# Nanobody designs against a HicA toxin

The target is an addiction module toxin of the HicA family: MTPKLPVISGRDCVKALEKIGYKVVRQRGSHLRLKDTNGKLLPVTVPDHKELRPGLVKKILNDANLTVEELIKLL

The starting nanobody (VHH), numbered sequentially along its chain: QLQLVESGGGLVQAGGSLRLSCTASGSMYDSGWFRQGPGKEREFVAYIDEEWGEIYYADSVKGRFTISRDNAKNTLYLQMNSLKSEDTAVYYCAALEPSDPFDRVWGKGTRVTVSS

This is the structural model for those sequences.
Amino acid sequence: MTPKLPVISGRDCVKALEKIGYKVVRQRGSHLRLKDTNGKLLPVTVPDHKELRPGLVKKILNDANLTVEELIKLL
Amino acid sequence: QLQLVESGGGLVQAGGSLRLSCTASGSMYDSGWFRQGPGKEREFVAYIDEEWGEIYYADSVKGRFTISRDNAKNTLYLQMNSLKSEDTAVYYCAALEPSDPFDRVWGKGTRVTVSS
Repeated sequence: MTPKLPVISGRDCVKALEKIGYKVVRQRGSHLRLKDTNGKLLPVTVPDHKELRPGLVKKILNDANLTVEELIKLL
Repeated sequence: QLQLVESGGGLVQAGGSLRLSCTASGSMYDSGWFRQGPGKEREFVAYIDEEWGEIYYADSVKGRFTISRDNAKNTLYLQMNSLKSEDTAVYYCAALEPSDPFDRVWGKGTRVTVSS
């Protein structure tokens, strides 16, 4: 069964992405741009919001090549 | 449902050039090229980000590859110069639809082989 997409903050999302090798490389206002230090995964943008909209979380997972299960393990 | 078709792959000598094309059945939002070499995981090569208006390249191809897009033809290009044997891979086009920007759509791939 595919687990339910968690409700997470921008900070939680950034911390999870950092665990798989992302680094914040630029900030535009409240938007943080992250790049994979291994050069294999797409760059992603994460807003520093208390709660990320589900559609945005799904897009970030697709860009970072993460399943919902993998994200949950990184939280 | 957006459909993507790659072309332009083939056999080329090291130091040579190839231009890949990806024709889409409709408009593309974010779009890019990925590749999968023998025994390797798929990796991004070049990407156009509509939200930030930026173009990104993997470190391994910077200065050698150029991504471009012709929106009137719904076509994405990858100009590959100074090819190396390490560039040997199946190259995939990928894009997001403007109406459904959450899941990436993939082409079937086009094979590029770089000989010494």

All structures and binding outcomes here are computational predictions, and none has been measured.

1. Binder E51 only grazes target H31. What does reversing its charge with E51→R do? The design scores about level with the starting nanobody, which remains the current lead. R51 just brushes target R28, so neither side chain appears to contribute much.

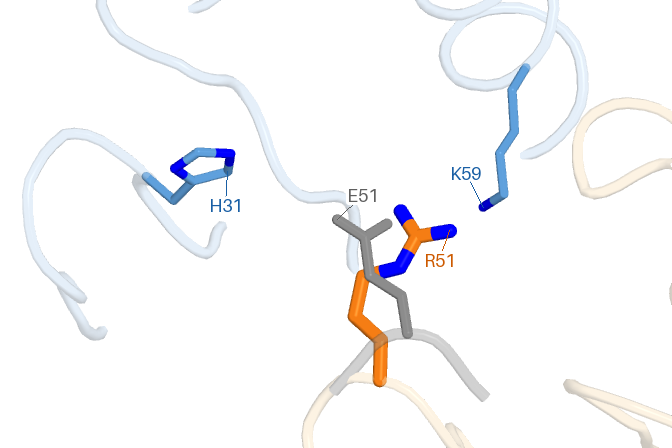
E51→R is shown with target H31 and K59, with the old side chain in gray, the new one in orange and target residues in blue. These views use one predicted model apiece and draw its polar contacts as dashes; the text goes by what most predictions agree on, which may be fewer bonds.

2. Binder R104 forms a salt bridge with target D63. How does R104→E fare? The change is computed to be unfavorable, and no reliable binding pose emerges. Glutamate probably replaces an attraction to D63 with repulsion between two acids.

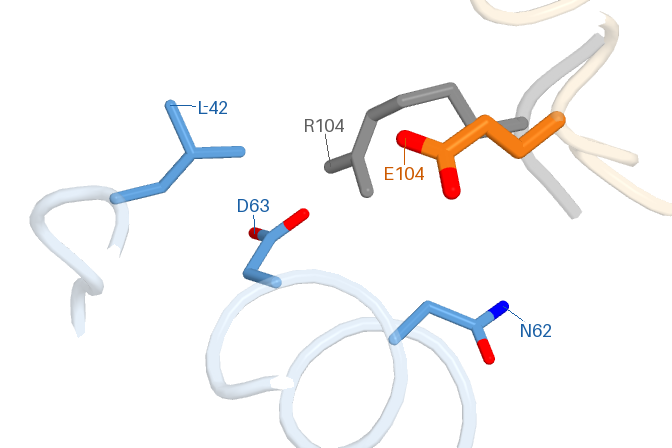
R104→E is laid onto the earlier pose beside target L42, N62 and D63.

3. What if the same bridge to target D63 is exchanged for a neutral, polar side chain, with R104→Q? This design scores below the current lead and cannot be placed on the target with confidence. Glutamine can donate hydrogen bonds but has no charge, which suggests that polarity alone is not enough here.

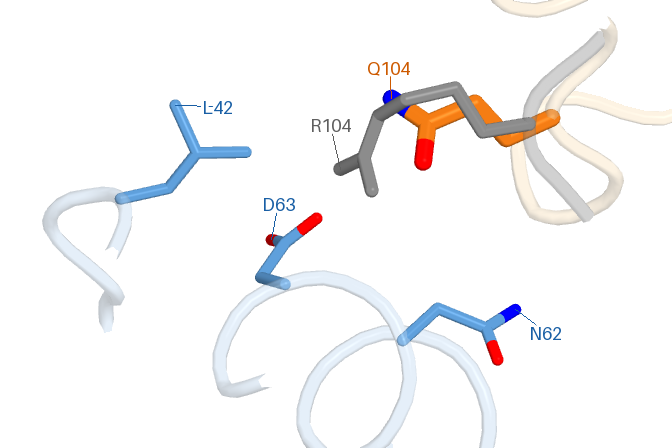
R104→Q is overlaid on the earlier pose with target L42, N62 and D63.

4. Binder E54 makes a salt bridge with target R26. What follows from E54→L? The design is expected to be a weaker binder, and its position on the target is uncertain. The cause could be the missing charge or the arrival of a bulky hydrophobic group among the target's basic side chains.

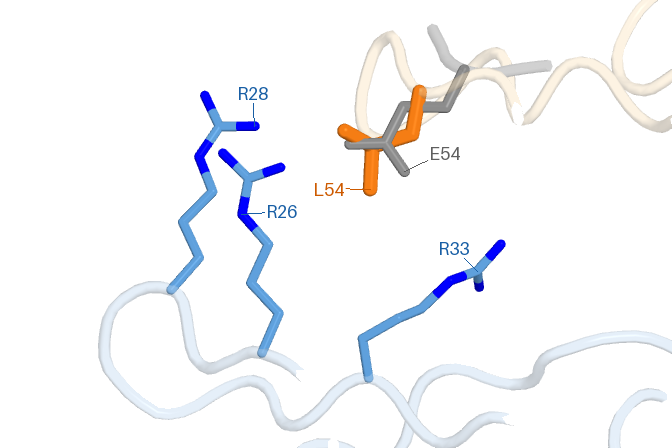
E54→L is shown with target R26, R28 and R33.

5. Y47, in the binder's framework, rests against L42 in a target loop. How does Y47→D compare with the current lead? It is inferior by the score, with no dependable model of the complex. A short, charged aspartate is probably a poor substitute for an aromatic ring covering a leucine.

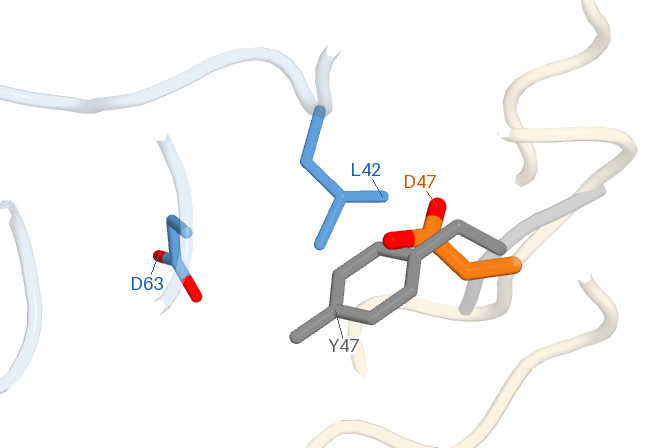
Y47→D is laid onto the earlier pose near target L42 and D63.

6. Lysine has a longer hydrocarbon stem and the opposite charge. What does Y47→K do at this contact with target L42? It scores below the current lead, and the binding mode is unresolved. Since both charges fare poorly, the site likely depends on the ring's broad nonpolar face.

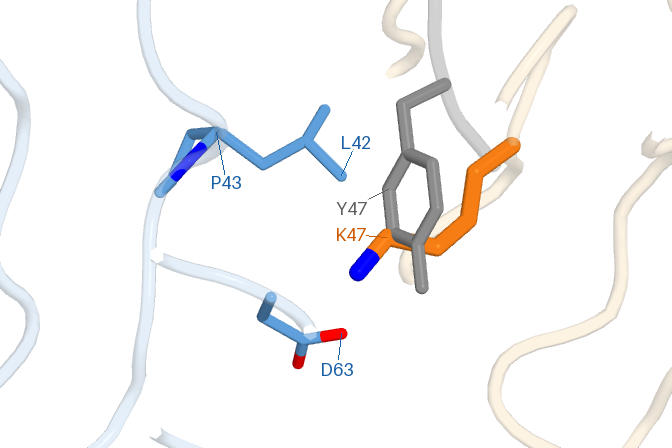
Y47→K appears with target L42, P43 and D63.

7. P101, in the binder's CDR3 loop, makes only glancing contact with target K59. What is the effect of P101→N? The score is essentially unchanged. N101 finds no lasting partner, although neighboring binder F102 now lies against K59. Removing proline may let the loop adjust, but with no net benefit.

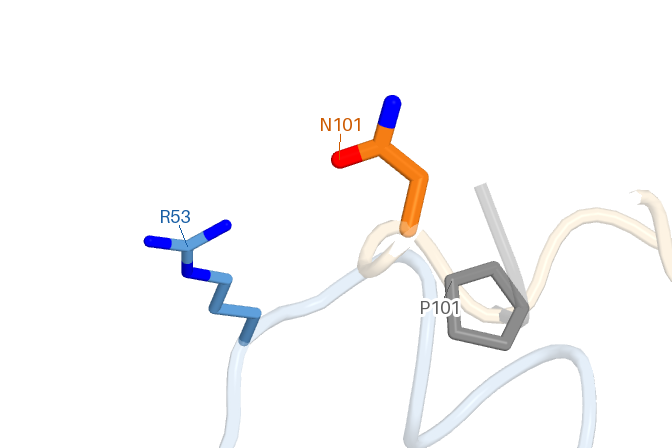
P101→N is shown near target R53, with the old binder laid onto the new pose.

8. What happens when binder E54, the salt-bridge partner of target R26, is trimmed by E54→A? The design is computed to be on a par with the current lead. The bridge is gone, and A54 only skims target K35. That bridge therefore seems dispensable, and leucine's trouble more likely came from its nonpolar bulk.

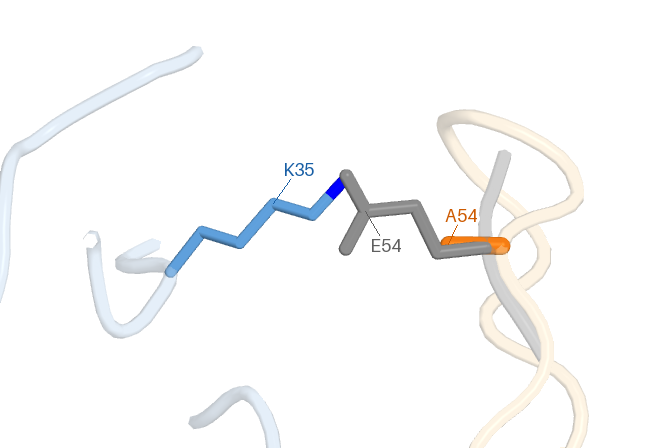
E54→A is shown with target K35, with the old binder overlaid on the new pose.

9. R104→I puts a branched hydrocarbon where the binder pairs with target D63. How does it score? It falls below the current lead, and the prediction settles on no convincing pose. Isoleucine cannot pair with an acid, and any packing it offers apparently fails to compensate.

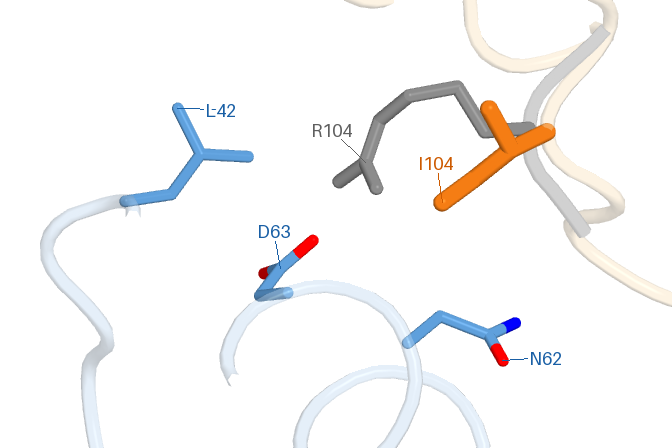
R104→I is placed on the earlier pose with target L42, N62 and D63.

10. Binder Y56 hydrogen-bonds to target R33 and lies against both R33 and P43. What comes of Y56→R? Weaker binding is expected, and the complex cannot be modelled with confidence. A plausible reason is that the new arginine brings positive charge next to R33.

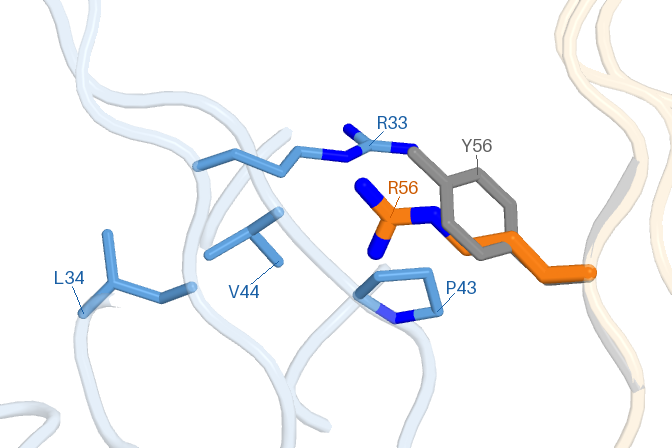
Y56→R is laid onto the earlier pose among target R33, L34, P43 and V44.

11. Binder P101 sits just within reach of target K59. What does an acid do there, in P101→E? The change is computed to be roughly neutral. E101 makes no persistent contact, while binder F102 again settles against K59. The resemblance to asparagine suggests that this adjustment comes from losing proline.

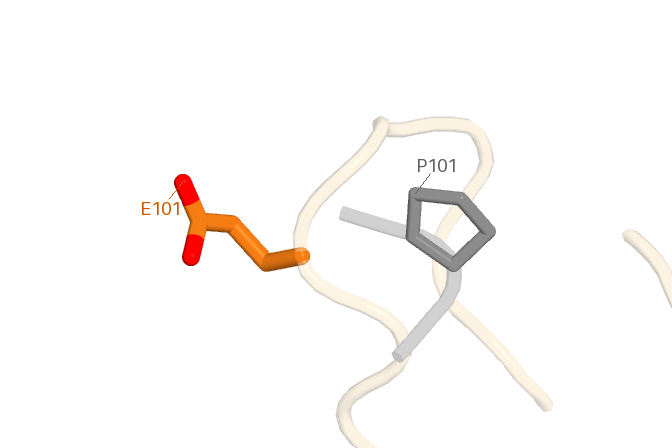
P101→E is shown with the old binder on the new pose and no target residue close enough to draw.

12. How does the design respond when R104→P replaces the binder's link to target D63 with proline? It is inferior by the score and lacks a trustworthy pose. Proline removes the charge and may also distort the backbone at the end of CDR3.

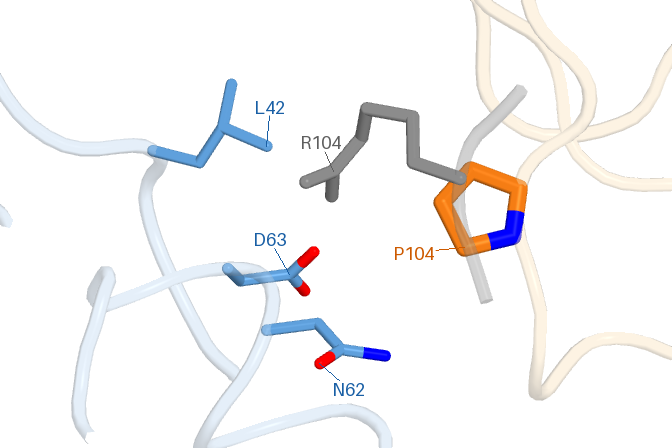
R104→P appears beside target L42, N62 and D63.

13. Binder L96 has only marginal contact with K59 on a target helix. What does L96→D do? The design scores about the same as the current lead, and the change is not kept. D96 does form a salt bridge with K59, but the cost of drawing two charges away from water may cancel the gain.

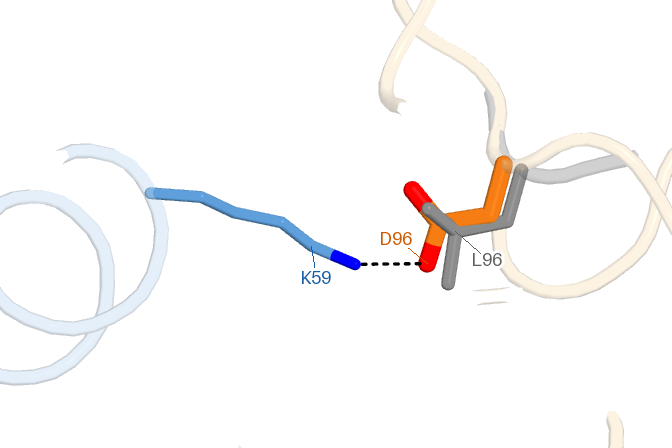
L96→D is shown with target K59, with the old binder laid onto the new pose.

14. D30, in the binder's CDR1, has no consistent contact with the target. Does the larger side chain of D30→Y make a difference? By the score, hardly any. Y30 also stays unengaged, and although binder F102 leans onto target K59 once more, that contact alone seems to count for little.

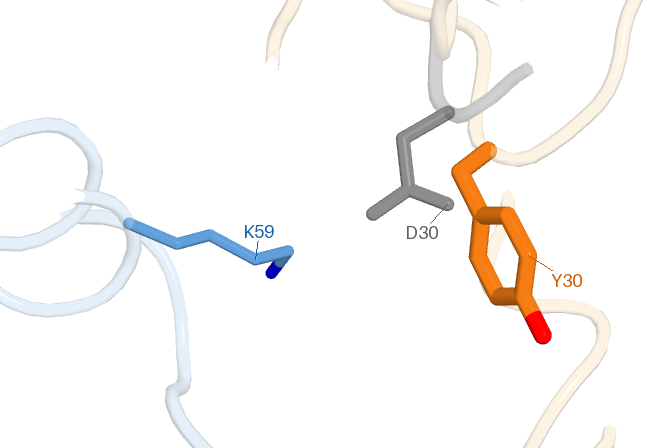
D30→Y is shown with target K59.

15. What about a small hydroxyl side chain, R104→S, in place of the binder's salt bridge to target D63? This is computed to be unfavorable, leaving the pose in doubt and the starting nanobody still the current lead. Glutamate, glutamine, isoleucine, proline and serine all fall short, which points to a need for arginine's positive charge and reach.

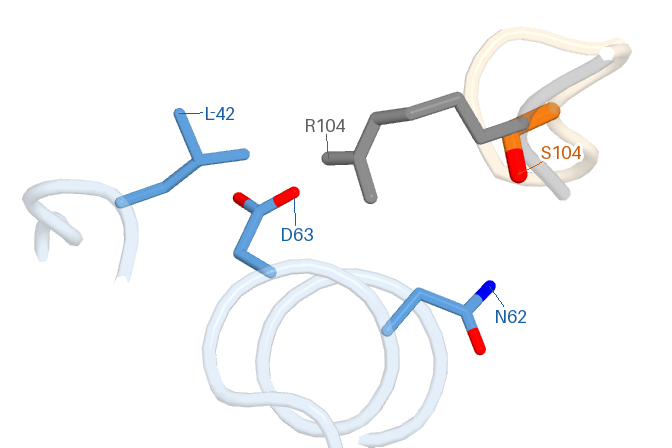
R104→S is overlaid on the earlier pose near target L42, N62 and D63.

16. In the current lead, binder F102 lightly brushes target L56 and K59. What does adding a hydroxyl through F102→Y do? The design scores far above the starting nanobody and becomes the current lead. Y102 nestles against G55, L56 and K59 on the target helix, while binder D59 gains contact with target G39. The polar tip may help seat the ring on a partly exposed surface, though no hydrogen bond from it is evident.

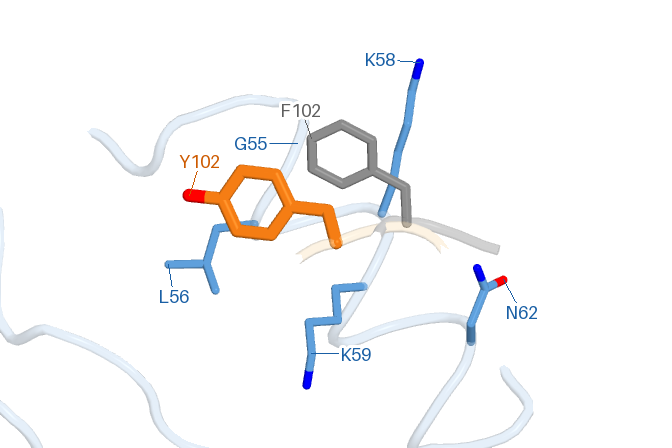
F102→Y is shown with target G55, L56, K58, K59 and N62.

17. Binder E97 has no stable partner on the target. With Y102 in place, how does E97→S fare? It is expected to give a weaker binder than the current lead. S97 has no regular contact either, and binder Y102 loses its packing against target K59. E97 may help shape CDR3, but the contacts alone do not settle the cause.

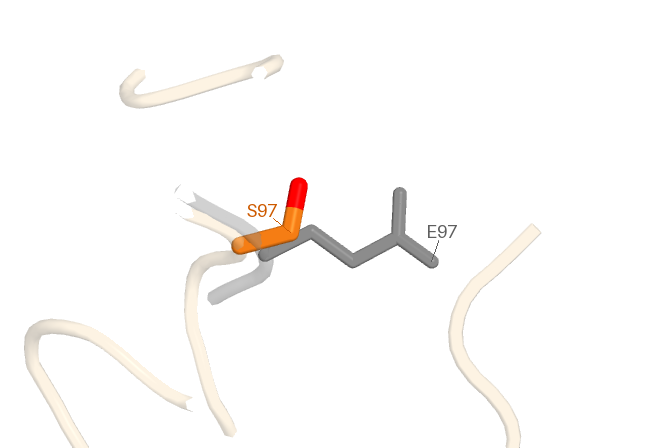
E97→S is shown with no target residue near enough to draw.

18. Binder Y102 lies along target G55, L56 and K59. What results from making it aliphatic with Y102→L? The design scores below the current lead, so tyrosine stays. The pose shifts, with L102 meeting target H31, T45 and P47 and making a backbone hydrogen bond to K59. Binder D30 now pairs with target R33, and binder Y47 and D49 reach target P43. However, binder F44 leaves target K40 and L41, and binder E41 loses a hydrogen bond to target N65. The ring likely holds an orientation worth more than these new contacts.

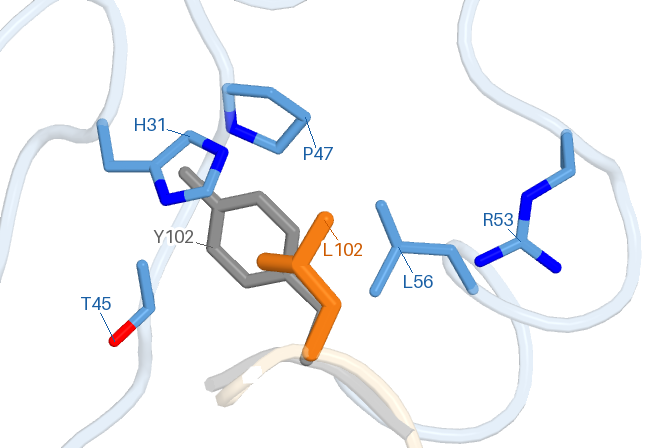
Y102→L is shown with target H31, T45, P47, R53 and L56, with the old binder laid onto the new pose.

19. Binder Y56 contacts target P43 and both touches and hydrogen-bonds to target R33. What is the effect of the smaller side chain in Y56→V? The design is superior by the score and becomes the current lead. V56 keeps only the P43 contact, while binder E54 gains salt bridges to target R33 and K35. Binder K62 no longer sits near the like charge of K35, though binder Y102 gives up its packing against target K59. Removing the ring probably makes room for better charge pairing while preserving a nonpolar contact.

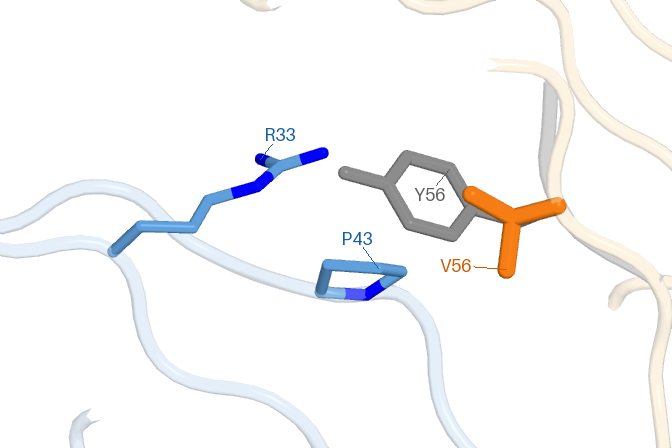
Y56→V is shown with target R33 and P43.

The best design overall carries Y56→V/F102→Y and scores far above the start, with a confidently predicted interface: QLQLVESGGGLVQAGGSLRLSCTASGSMYDSGWFRQGPGKEREFVAYIDEEWGEIVYADSVKGRFTISRDNAKNTLYLQMNSLKSEDTAVYYCAALEPSDPYDRVWGKGTRVTVSS

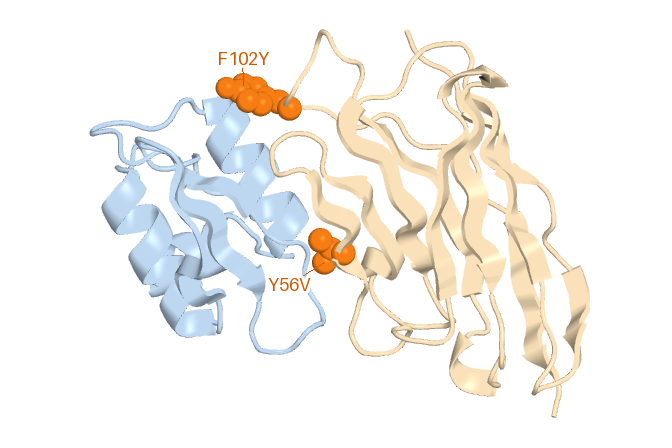
The whole final complex has the target in pale blue and the binder in pale orange, with the side chains from Y56→V/F102→Y as orange spheres.

Against this target, the predictions favor an aromatic framework surface over the loop around target L42, supplied by binder F34, F44 and Y47. At the target helix, they favor tyrosine at binder position 102, against G55 and L56, and arginine at binder position 104, paired with D63 despite the nearby positive charge of target K59.

The target's basic strands are met by acids and a large ring. Binder D49 pairs with target R33, binder E54 pairs with target R26, R33 and K35, and binder W52 lies across target R26, R28, R33 and T45. A compact valine at binder position 56 covers target P43 and appears to leave room for this network. Hydrogen bonds complete the modelled interface, from binder E41 to target N65, binder E51 to target R28 and H31, and binder D59 to target G39 through their backbones. The roles of binder F34, E41, F44, D49, W52 and D59 rest on modelled contacts alone, since no design changes them.

In the binder, the predictions disfavor losing R104, placing a charge at 47, using arginine at 56 or leucine at 54 or 102, and replacing E97 with serine. They give little reward for the changes tried at 30, 51, 96 and 101, even when one adds a salt bridge.